Interviewer: The target is the beta-grasp domain of human glutamine synthetase: EKVQAMYIWIDGTGEGLRCKTRTLDSEPKCVEELPEWNFDGSSTLQSEGSNSDMYLVPAAMFRDPFRKDPNKLVLCEVFKYNR

The starting antibody Fv, numbered sequentially along each chain, is: VH: QITLKESGPTLVKPTQTLTLTCTFSGFGVSFLLIEVSWIRQPPGKALEWLALILGDDLKANNPSLKSRLTVTKDTSKNQVVLTMTNMDPVDTATYYCAREDQELSFDYWGQGTLVTVSS VL: DIQMTQSPSSLSTSVGDRVTITCRASQGIKSHVAWYQQKPGKAPKLLIYEASTLQSGVASRFSGSGSGTDFTFTISSLQPEDVATYFCQQNYDESWTFGQGTKLEIK

Predicted starting complex, target first:
Amino acid sequence: EKVQAMYIWIDGTGEGLRCKTRTLDSEPKCVEELPEWNFDGSSTLQSEGSNSDMYLVPAAMFRDPFRKDPNKLVLCEVFKYNR
Amino acid sequence: QITLKESGPTLVKPTQTLTLTCTFSGFGVSFLLIEVSWIRQPPGKALEWLALILGDDLKANNPSLKSRLTVTKDTSKNQVVLTMTNMDPVDTATYYCAREDQELSFDYWGQGTLVTVSS
Amino acid sequence: DIQMTQSPSSLSTSVGDRVTITCRASQGIKSHVAWYQQKPGKAPKLLIYEASTLQSGVASRFSGSGSGTDFTFTISSLQPEDVATYFCQQNYDESWTFGQGTKLEIK
């Protein structure tokens, strides 16, 4: 029922792969069902409640070869806050 | 189109270490995002999955061969390298590299390279 | 390891015939089965993934079905170029086991 979704993106150098796992309540059927994931860039903005500096936007969904069913790998594009 | 090609020695002596290289071309995404496996086939026998790599450090190995296998990815050369230690005549096989698709099937394969292990 | 047992091990039939090959998993694997064709001296070619989905560029005479433990691969009308060995493969667990293959020949 609960699903581990490993969000994967290319770091700012272009030479490394980063990942972060979140728990979903149910198995997504396609990439469009996956939520965007905002990072709070370690409080780079003051305490005024600004949006985070970047988003992870799902671009493709893969079955997870490491954790297996029903878990997923989610390949993401990365965008700046005010894109 | 994606093209894969295996390269390396065709004859290895028992106890030696085998190093095989898979070179990729024709892909339209970052090489870090391509999931690559090594698969072997002894003459006249079933295929056996060996290992996979995603990015430069997300890896899995066939448990039956655990400590003998190392897989690495060199994005500057678009290469994945398999190292297999302590080769034995039973390891004689055609070795393939292949890409996993989103459903963990192998949709692109190299042509394969036969590695013979004998004195 | 999940074992994948194919039947038959070899098959000889005529052009135009319907061909059926089965694969049985030693435990439930949902629909996580792929089917491959391999001609002598060549790498395997993916035909079917997720038990029943036809790979892009593969002829429509090839099909697959099944779920759980029992899977069927079918060639609706055998062509001369279909002479090959056919393999099932489970990708459900970490063993990624292939079947032993079915050698298909034309009489």
């Amino acid at each position: 029922e609960k699903v581990q979704a490993m969000y994967i993106w290319i770091d700012g150098t272009g030479e490394g792969l980063r990942c972060k796992t979140r728990t979903l309540d149910s198995e997504p059927k396609c990439v469009e069902e996956l939520p965007e994931w905002n990072f709070d860039g370690s409080s780079t903005l003051q305490s005024e409640g600004s949006n985070s500096d970047m988003y992870l936007v799902p671009a493709a969904m893969f079955r997870d070869p490491f954790r297996k069913d029903p878990n997923k790998l989610v390949l993401c594009e990365v965008f700046k806050y005010n894109r | 189109q994606i093209t894969l090609k295996e390269s390396g020695p065709t004859l290895v002596k028992p106890t030696q270490t085998l190093t095989l290289t898979c070179t990729f071309s024709g892909f339209g995404v970052s090489f870090l995002l391509i999931e690559v496996s090594w698969i072997r086939q002894p003459p006249g026998k079933a295929l056996e999955w060996l290992a996979l790599i995603l990015g430069d450090d997300l890896k899995a190995n066939n448990p039956s061969l655990k400590s003998r296998l190392t897989v690495t990815k060199d994005t500057s050369k678009n290469q994945v390298v398999l190292t297999m230690t302590n080769m034995d005549p039973v390891d004689t096989a055609t070795y393939y590299c292949a890409r996993e698709d989103q459903e963990l099937s192998f949709d692109y394969w190299g042509q394969g390279t036969l590695v013979t292990v004998s004195s | 390891d999940i074992q994948m047992t194919q039947s038959p091990s070899s098959l000889s039939t005529s052009v135009g015939d319907r061909v059926t090959i089965t694969c049985r998993a030693s435990q439930g694997i949902k629909s996580h089965v792929a089917w491959y064709q391999q001609k002598p001296g060549k790498a395997p070619k993916l035909l079917i993934y997720e038990a029943s989905t036809l790979q892009s560029g593969v002829a429509s005479r090839f099909s697959g079905s099944g779920s759980g433990t029992d899977f069927t691969f079918t060639i609706s009308s055998l062509q001369p170029e279909d002479v090959a060995t056919y393999f099932c493969q489970q990708n459900y667990d970490e063993s990624w086991t292939f079947g032993q293959g079915t050698k298909l020949e034309i009489k």

Designer: All structures and binding changes here are predicted, not measured.

Interviewer: The first candidate combines VH Glu103Tyr and VL Glu94Leu. VH Glu103's backbone hydrogen-bonds to target Arg63, and VL Glu94 grazes target Lys68. Is it a stronger binder than the start?

Designer: Yes, predicted stronger, making it the incumbent. VH Tyr103 keeps the backbone bond, VL Leu94 brushes target Pro65, and VL Asp93 gains a salt bridge to target Lys68. Either mutation could be responsible.

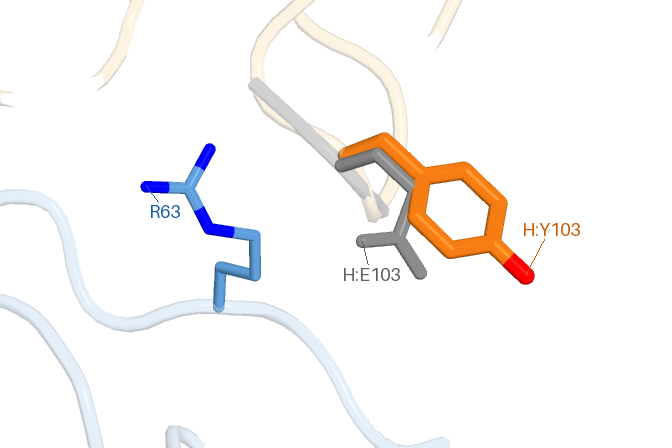
VH Glu103Tyr beside target Arg63, with the old side chain gray, the new orange and the target blue. The close-ups each come from a single predicted structure, whose polar contacts are dashed; only those that persist from model to model count as bonds in the text.

Interviewer: VH Leu33 rests against target Ile10 and Leu75, while VH Asp101 skims target Phe62. Would VH Leu33Phe with Asp101Gly make binding worse or better?

Designer: Far worse, in prediction. No reliable pose emerges, so contacts cannot explain why.

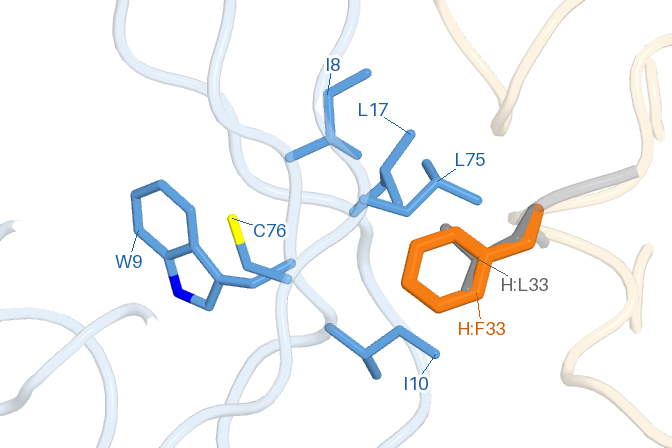
VH Leu33Phe among target Ile8, Trp9, Ile10 and Leu75.

Interviewer: VH Leu58 meets target Phe66, and VH Tyr103 has that backbone bond. Is VH Leu58His with Tyr103Glu worse than the incumbent?

Designer: Yes, predicted far worse, without a dependable pose. A polar histidine may suit that aromatic contact poorly, but the two effects are inseparable.

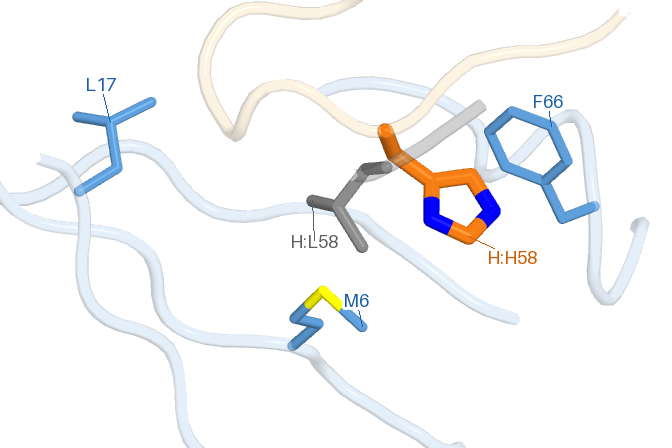
VH Leu58His near target Met6, Leu17 and Phe66.

Interviewer: Does VH Leu33Phe alone, at the target's Ile10 and Leu75, loosen the hold?

Designer: No, the modelled hold becomes slightly firmer, and the mutation stays. The ring keeps both contacts and adds target Ile8, Trp9 and Leu17, probably filling this hydrophobic patch better. The earlier loss therefore seems to involve VH Asp101Gly or the pairing.

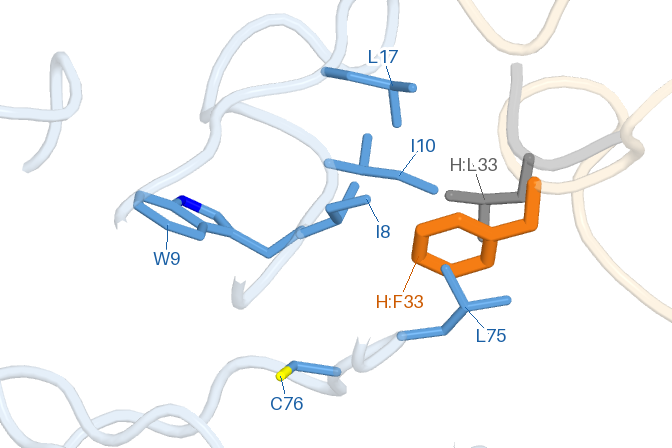
VH Leu33Phe with target Ile8, Trp9, Ile10, Leu17 and Leu75.

Interviewer: VL Leu94 now lies against target Pro65. Is VL Leu94Glu a stronger binder?

Designer: No, predicted weaker. Glutamate only grazes target Lys68, and VL Trp96 also loses its packing against target Pro65. A nonpolar side chain apparently suits the proline ring, suggesting leucine contributes to the first candidate's gain.

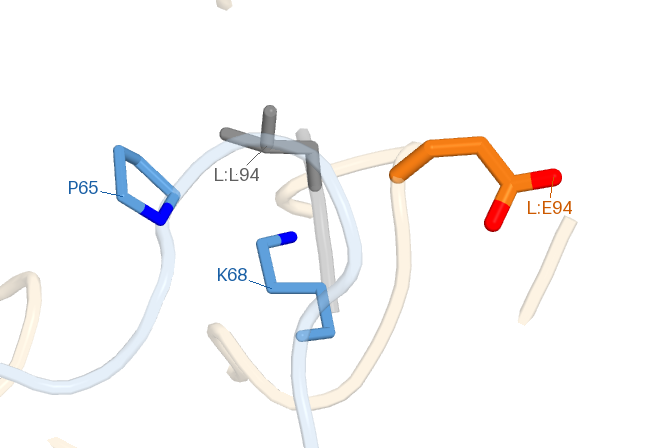
VL Leu94Glu beside target Pro65 and Lys68.

Interviewer: VL Tyr92 only brushes target Arg63. Would VL Tyr92Val help or hurt?

Designer: It hurts predicted binding greatly. Valine skims target Arg63 and Lys68, and VL Asp93 stops packing against that lysine. The tyrosine may support its loop, since these contacts hardly explain so large a loss.

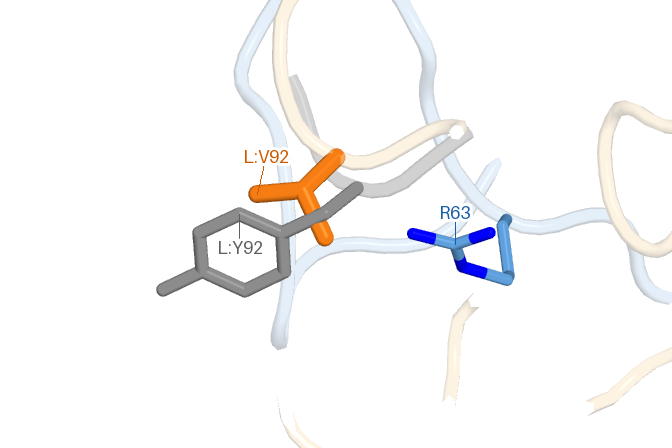
VL Tyr92Val beside target Arg63.

Interviewer: Is VH Asp101Gly with VL Leu94Glu worse than the incumbent? The aspartate grazes target Phe62, and the leucine meets target Pro65.

Designer: Yes, computed to be worse. Glycine still grazes target Phe62, glutamate just reaches target Lys68, and VH Tyr103 loses its backbone bond. VL Leu94Glu is unfavorable alone, so glycine's share is unclear.

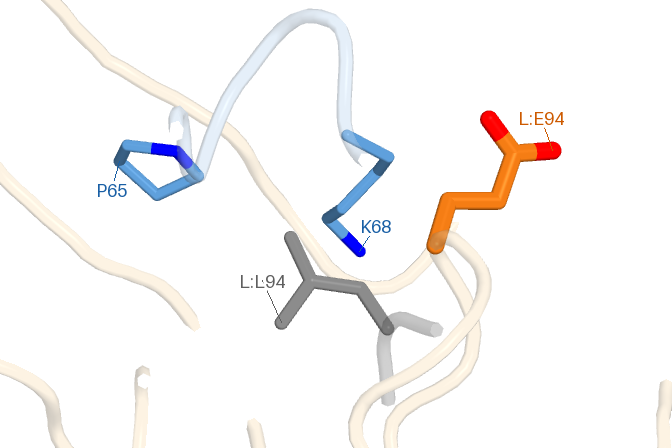
VL Leu94Glu near target Pro65 and Lys68.

Interviewer: VH Gln102 contacts target Phe62 and, like VH Tyr103, bonds through its backbone to target Arg63. VH Leu104 covers target Arg63 and Pro65. Do VH Gln102Tyr, Tyr103Asp and Leu104Met together reduce the hold?

Designer: Yes, the predicted hold drops sharply, with no trustworthy pose. Changing three consecutive residues may disturb this loop's fit, though none can be singled out.

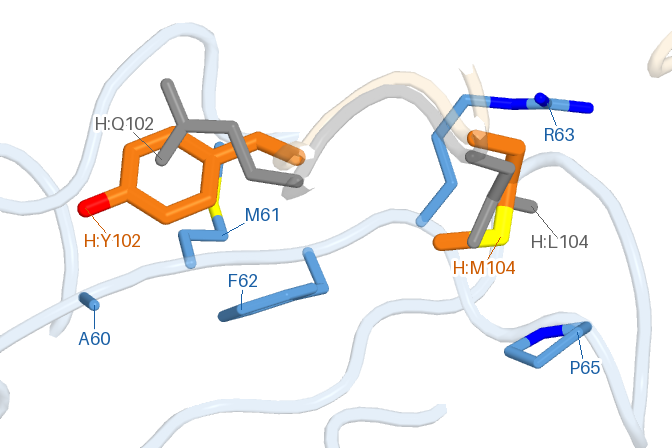
VH Gln102Tyr and Leu104Met near target Phe62, Arg63 and Pro65.

Interviewer: VH Leu52 sits against target Phe66. Does VH Leu52Tyr bind more strongly?

Designer: No, it is predicted to bind far more weakly, and its placement is uncertain. There may be no room for a larger ring bearing a hydroxyl.

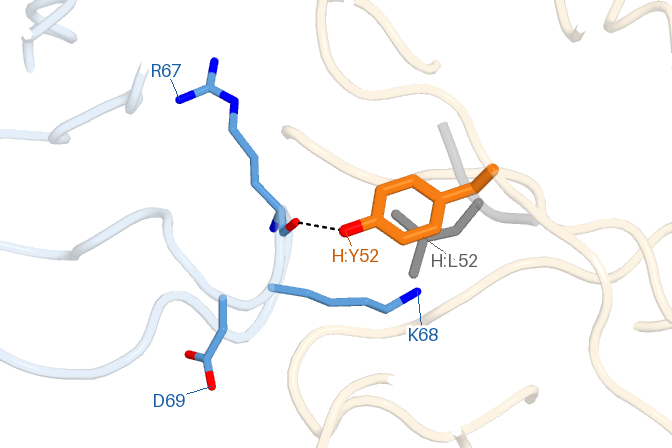
VH Leu52Tyr near target Arg67, Lys68 and Asp69, with the old binder laid onto the new pose.

Interviewer: VH Val29 has no steady target contact, while VH Ser30 and Glu100 skim target Ile10 and Phe62, respectively. Would VH Val29Glu, Ser30Pro and Glu100Val make binding worse or better?

Designer: Slightly better, as modelled, and all three carry forward. Proline settles against target Ile10, glutamate still lacks a steady partner, and valine skims target Phe62. VL Glu50 also gains a salt bridge to target Arg63. Proline's nonpolar ring plausibly helps, but its effect is not isolated.

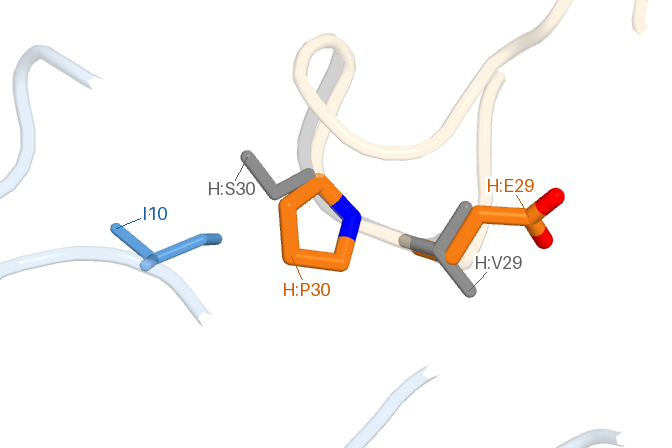
VH Ser30Pro and Val29Glu with target Ile10.

Interviewer: VH Leu58 now touches target Met6 and Phe66. Is VH Leu58Met worse at binding?

Designer: Yes, predicted far worse. Methionine keeps target Phe66 but loses Met6, and VL Asp93 loses its salt bridge. Leucine's branched shape may matter as well as its hydrophobicity.

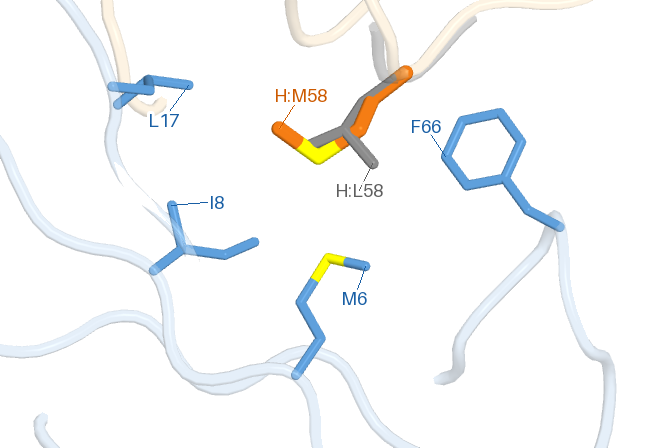
VH Leu58Met among target Met6, Ile8, Leu17 and Phe66.

Interviewer: VH Asp56 makes no lasting target contact. Does VH Asp56Asn weaken the hold?

Designer: No, the expected hold is about the same, so the incumbent stays. Asparagine finds no steady partner either, which may explain the tolerance despite some altered packing elsewhere.

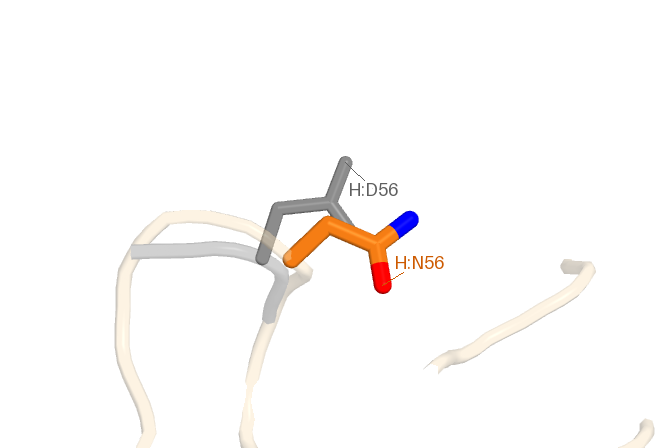
VH Asp56Asn, with no target residue close enough to draw.

Interviewer: VL His32 lies against target Arg63 and Asp69, hydrogen-bonding to the latter. Is VL His32Asp stronger?

Designer: No, roughly equivalent in prediction, and histidine stays. Aspartate forms a salt bridge with target Arg63 but sits near the negative target Asp69, so attraction and repulsion may cancel.

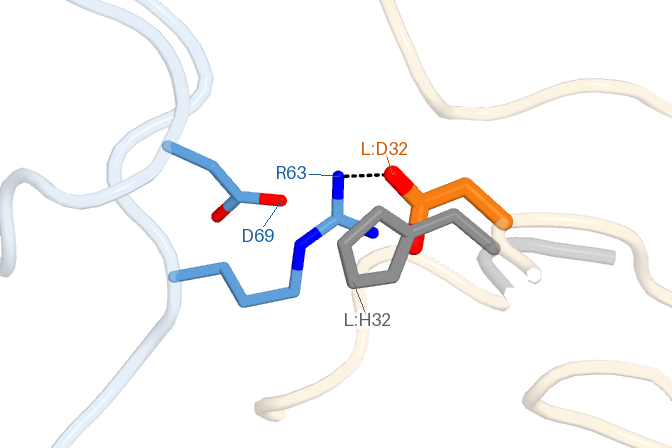
VL His32Asp beside target Arg63 and Asp69.

Interviewer: VH Leu54 rests on target Leu17, which VH Gly55 only grazes. Would VH Leu54Phe with Gly55Phe worsen or improve binding?

Designer: Predicted binding is far worse. VH Phe54 reaches target Phe62, Phe66 and Leu73, and VH Phe55 meets target Ile8 and Leu17. However, VH Leu32 loses target Gly16 and Leu17, and VH Leu52 loses target Phe66. The rings seem to displace useful packing.

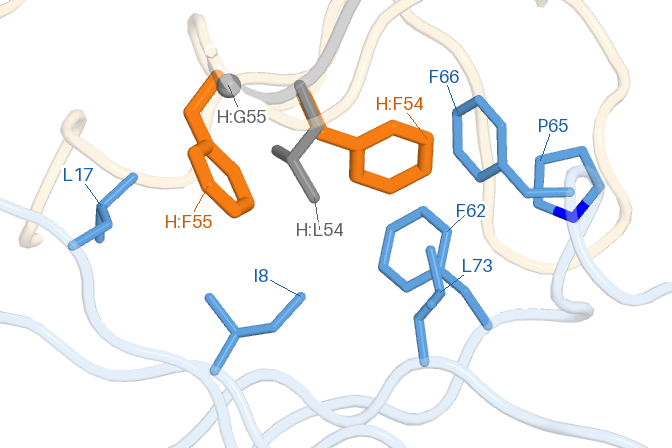
VH Leu54Phe and Gly55Phe among target Ile8, Leu17, Phe62, Phe66 and Leu73.

Interviewer: VH Lys59 brushes target Phe66, and VL Lys30 brushes target Asp69. Is VH Lys59Trp with VL Lys30Asn worse than the incumbent?

Designer: Yes, computed to be far worse. Tryptophan presses against target Phe66 and asparagine skims target Asp69, but the binder shifts, taking VH Pro30 and Leu32 off target Ile10. That loss may outweigh the new packing.

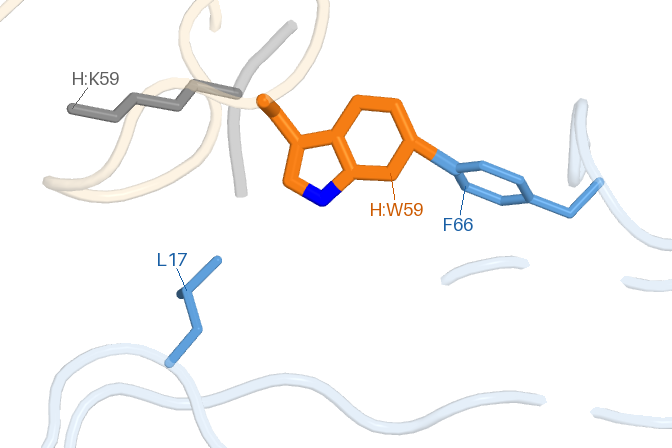
VH Lys59Trp near target Leu17 and Phe66, with the old binder laid onto the new pose.

Interviewer: VH Gln102 meets target Phe62 and pairs backbones with target Arg63, which VL Tyr92 grazes. Do VH Gln102Met and VL Tyr92Leu reduce the hold?

Designer: Yes, the modelled hold is reduced. Methionine keeps those contacts and adds target Met61, while leucine still grazes target Arg63. VH Pro30 and Leu32 again leave target Ile10. Losing the tyrosine may contribute, as VL Tyr92Val suggests.

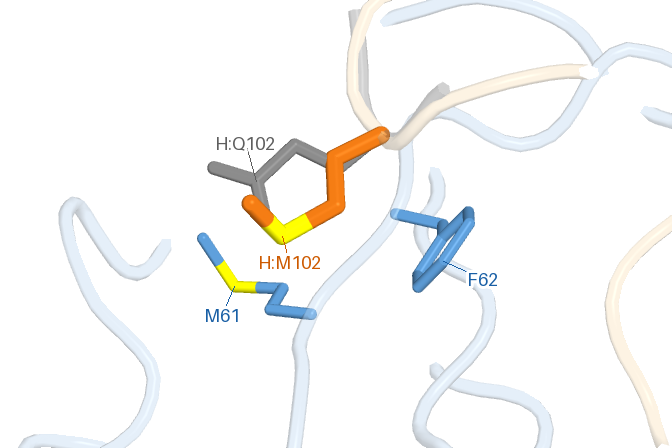
VH Gln102Met beside target Met61 and Phe62.

Interviewer: Which candidate ranks best overall?

Designer: The one carrying VH Val29Glu, Ser30Pro, Leu33Phe, Glu100Val and Glu103Tyr with VL Glu94Leu. It has a confident pose and is predicted to bind far better than the start: VH: QITLKESGPTLVKPTQTLTLTCTFSGFGEPFLFIEVSWIRQPPGKALEWLALILGDDLKANNPSLKSRLTVTKDTSKNQVVLTMTNMDPVDTATYYCARVDQYLSFDYWGQGTLVTVSS VL: DIQMTQSPSSLSTSVGDRVTITCRASQGIKSHVAWYQQKPGKAPKLLIYEASTLQSGVASRFSGSGSGTDFTFTISSLQPEDVATYFCQQNYDLSWTFGQGTKLEIK

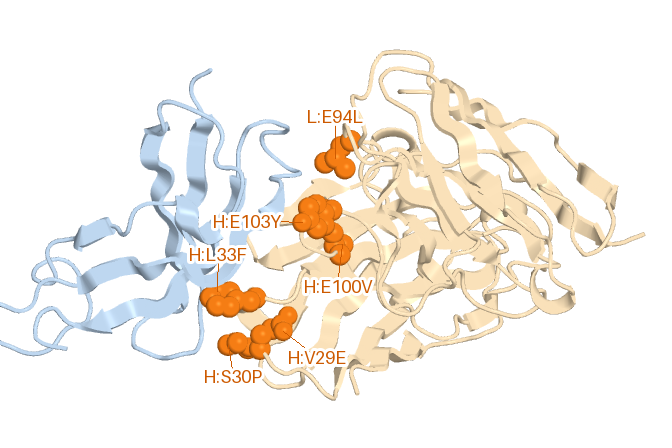
The final complex, with the target pale blue, the binder pale orange and side chains that differ from the start as orange spheres.

Interviewer: What does this target want from a binder?

Designer: The predictions favor closely fitted nonpolar side chains. VH Pro30, Leu32 and the aromatic Phe33 cover the patch around target Ile10 and Leu17. VH Leu52 and Leu58 meet target Phe66, while VH Leu104 and VL Trp96 cover target Pro65, with leucine preferred to glutamate nearby at VL position 94.

The favored design also satisfies the target's charges. Target Arg63 takes backbone bonds from VH Gln102 and Tyr103, hydrogen bonds from VL Asn91 and a salt bridge from VL Glu50. Target Lys68 pairs with the acidic VL Asp93, and target Asp69 hydrogen-bonds to VL His32.

The predictions favor keeping VL Tyr92 and avoiding tyrosine at VH 52, methionine at VH 58 and paired phenylalanines at VH 54 and 55. Extra bulk appears to help where it extends existing packing without displacing its neighbors.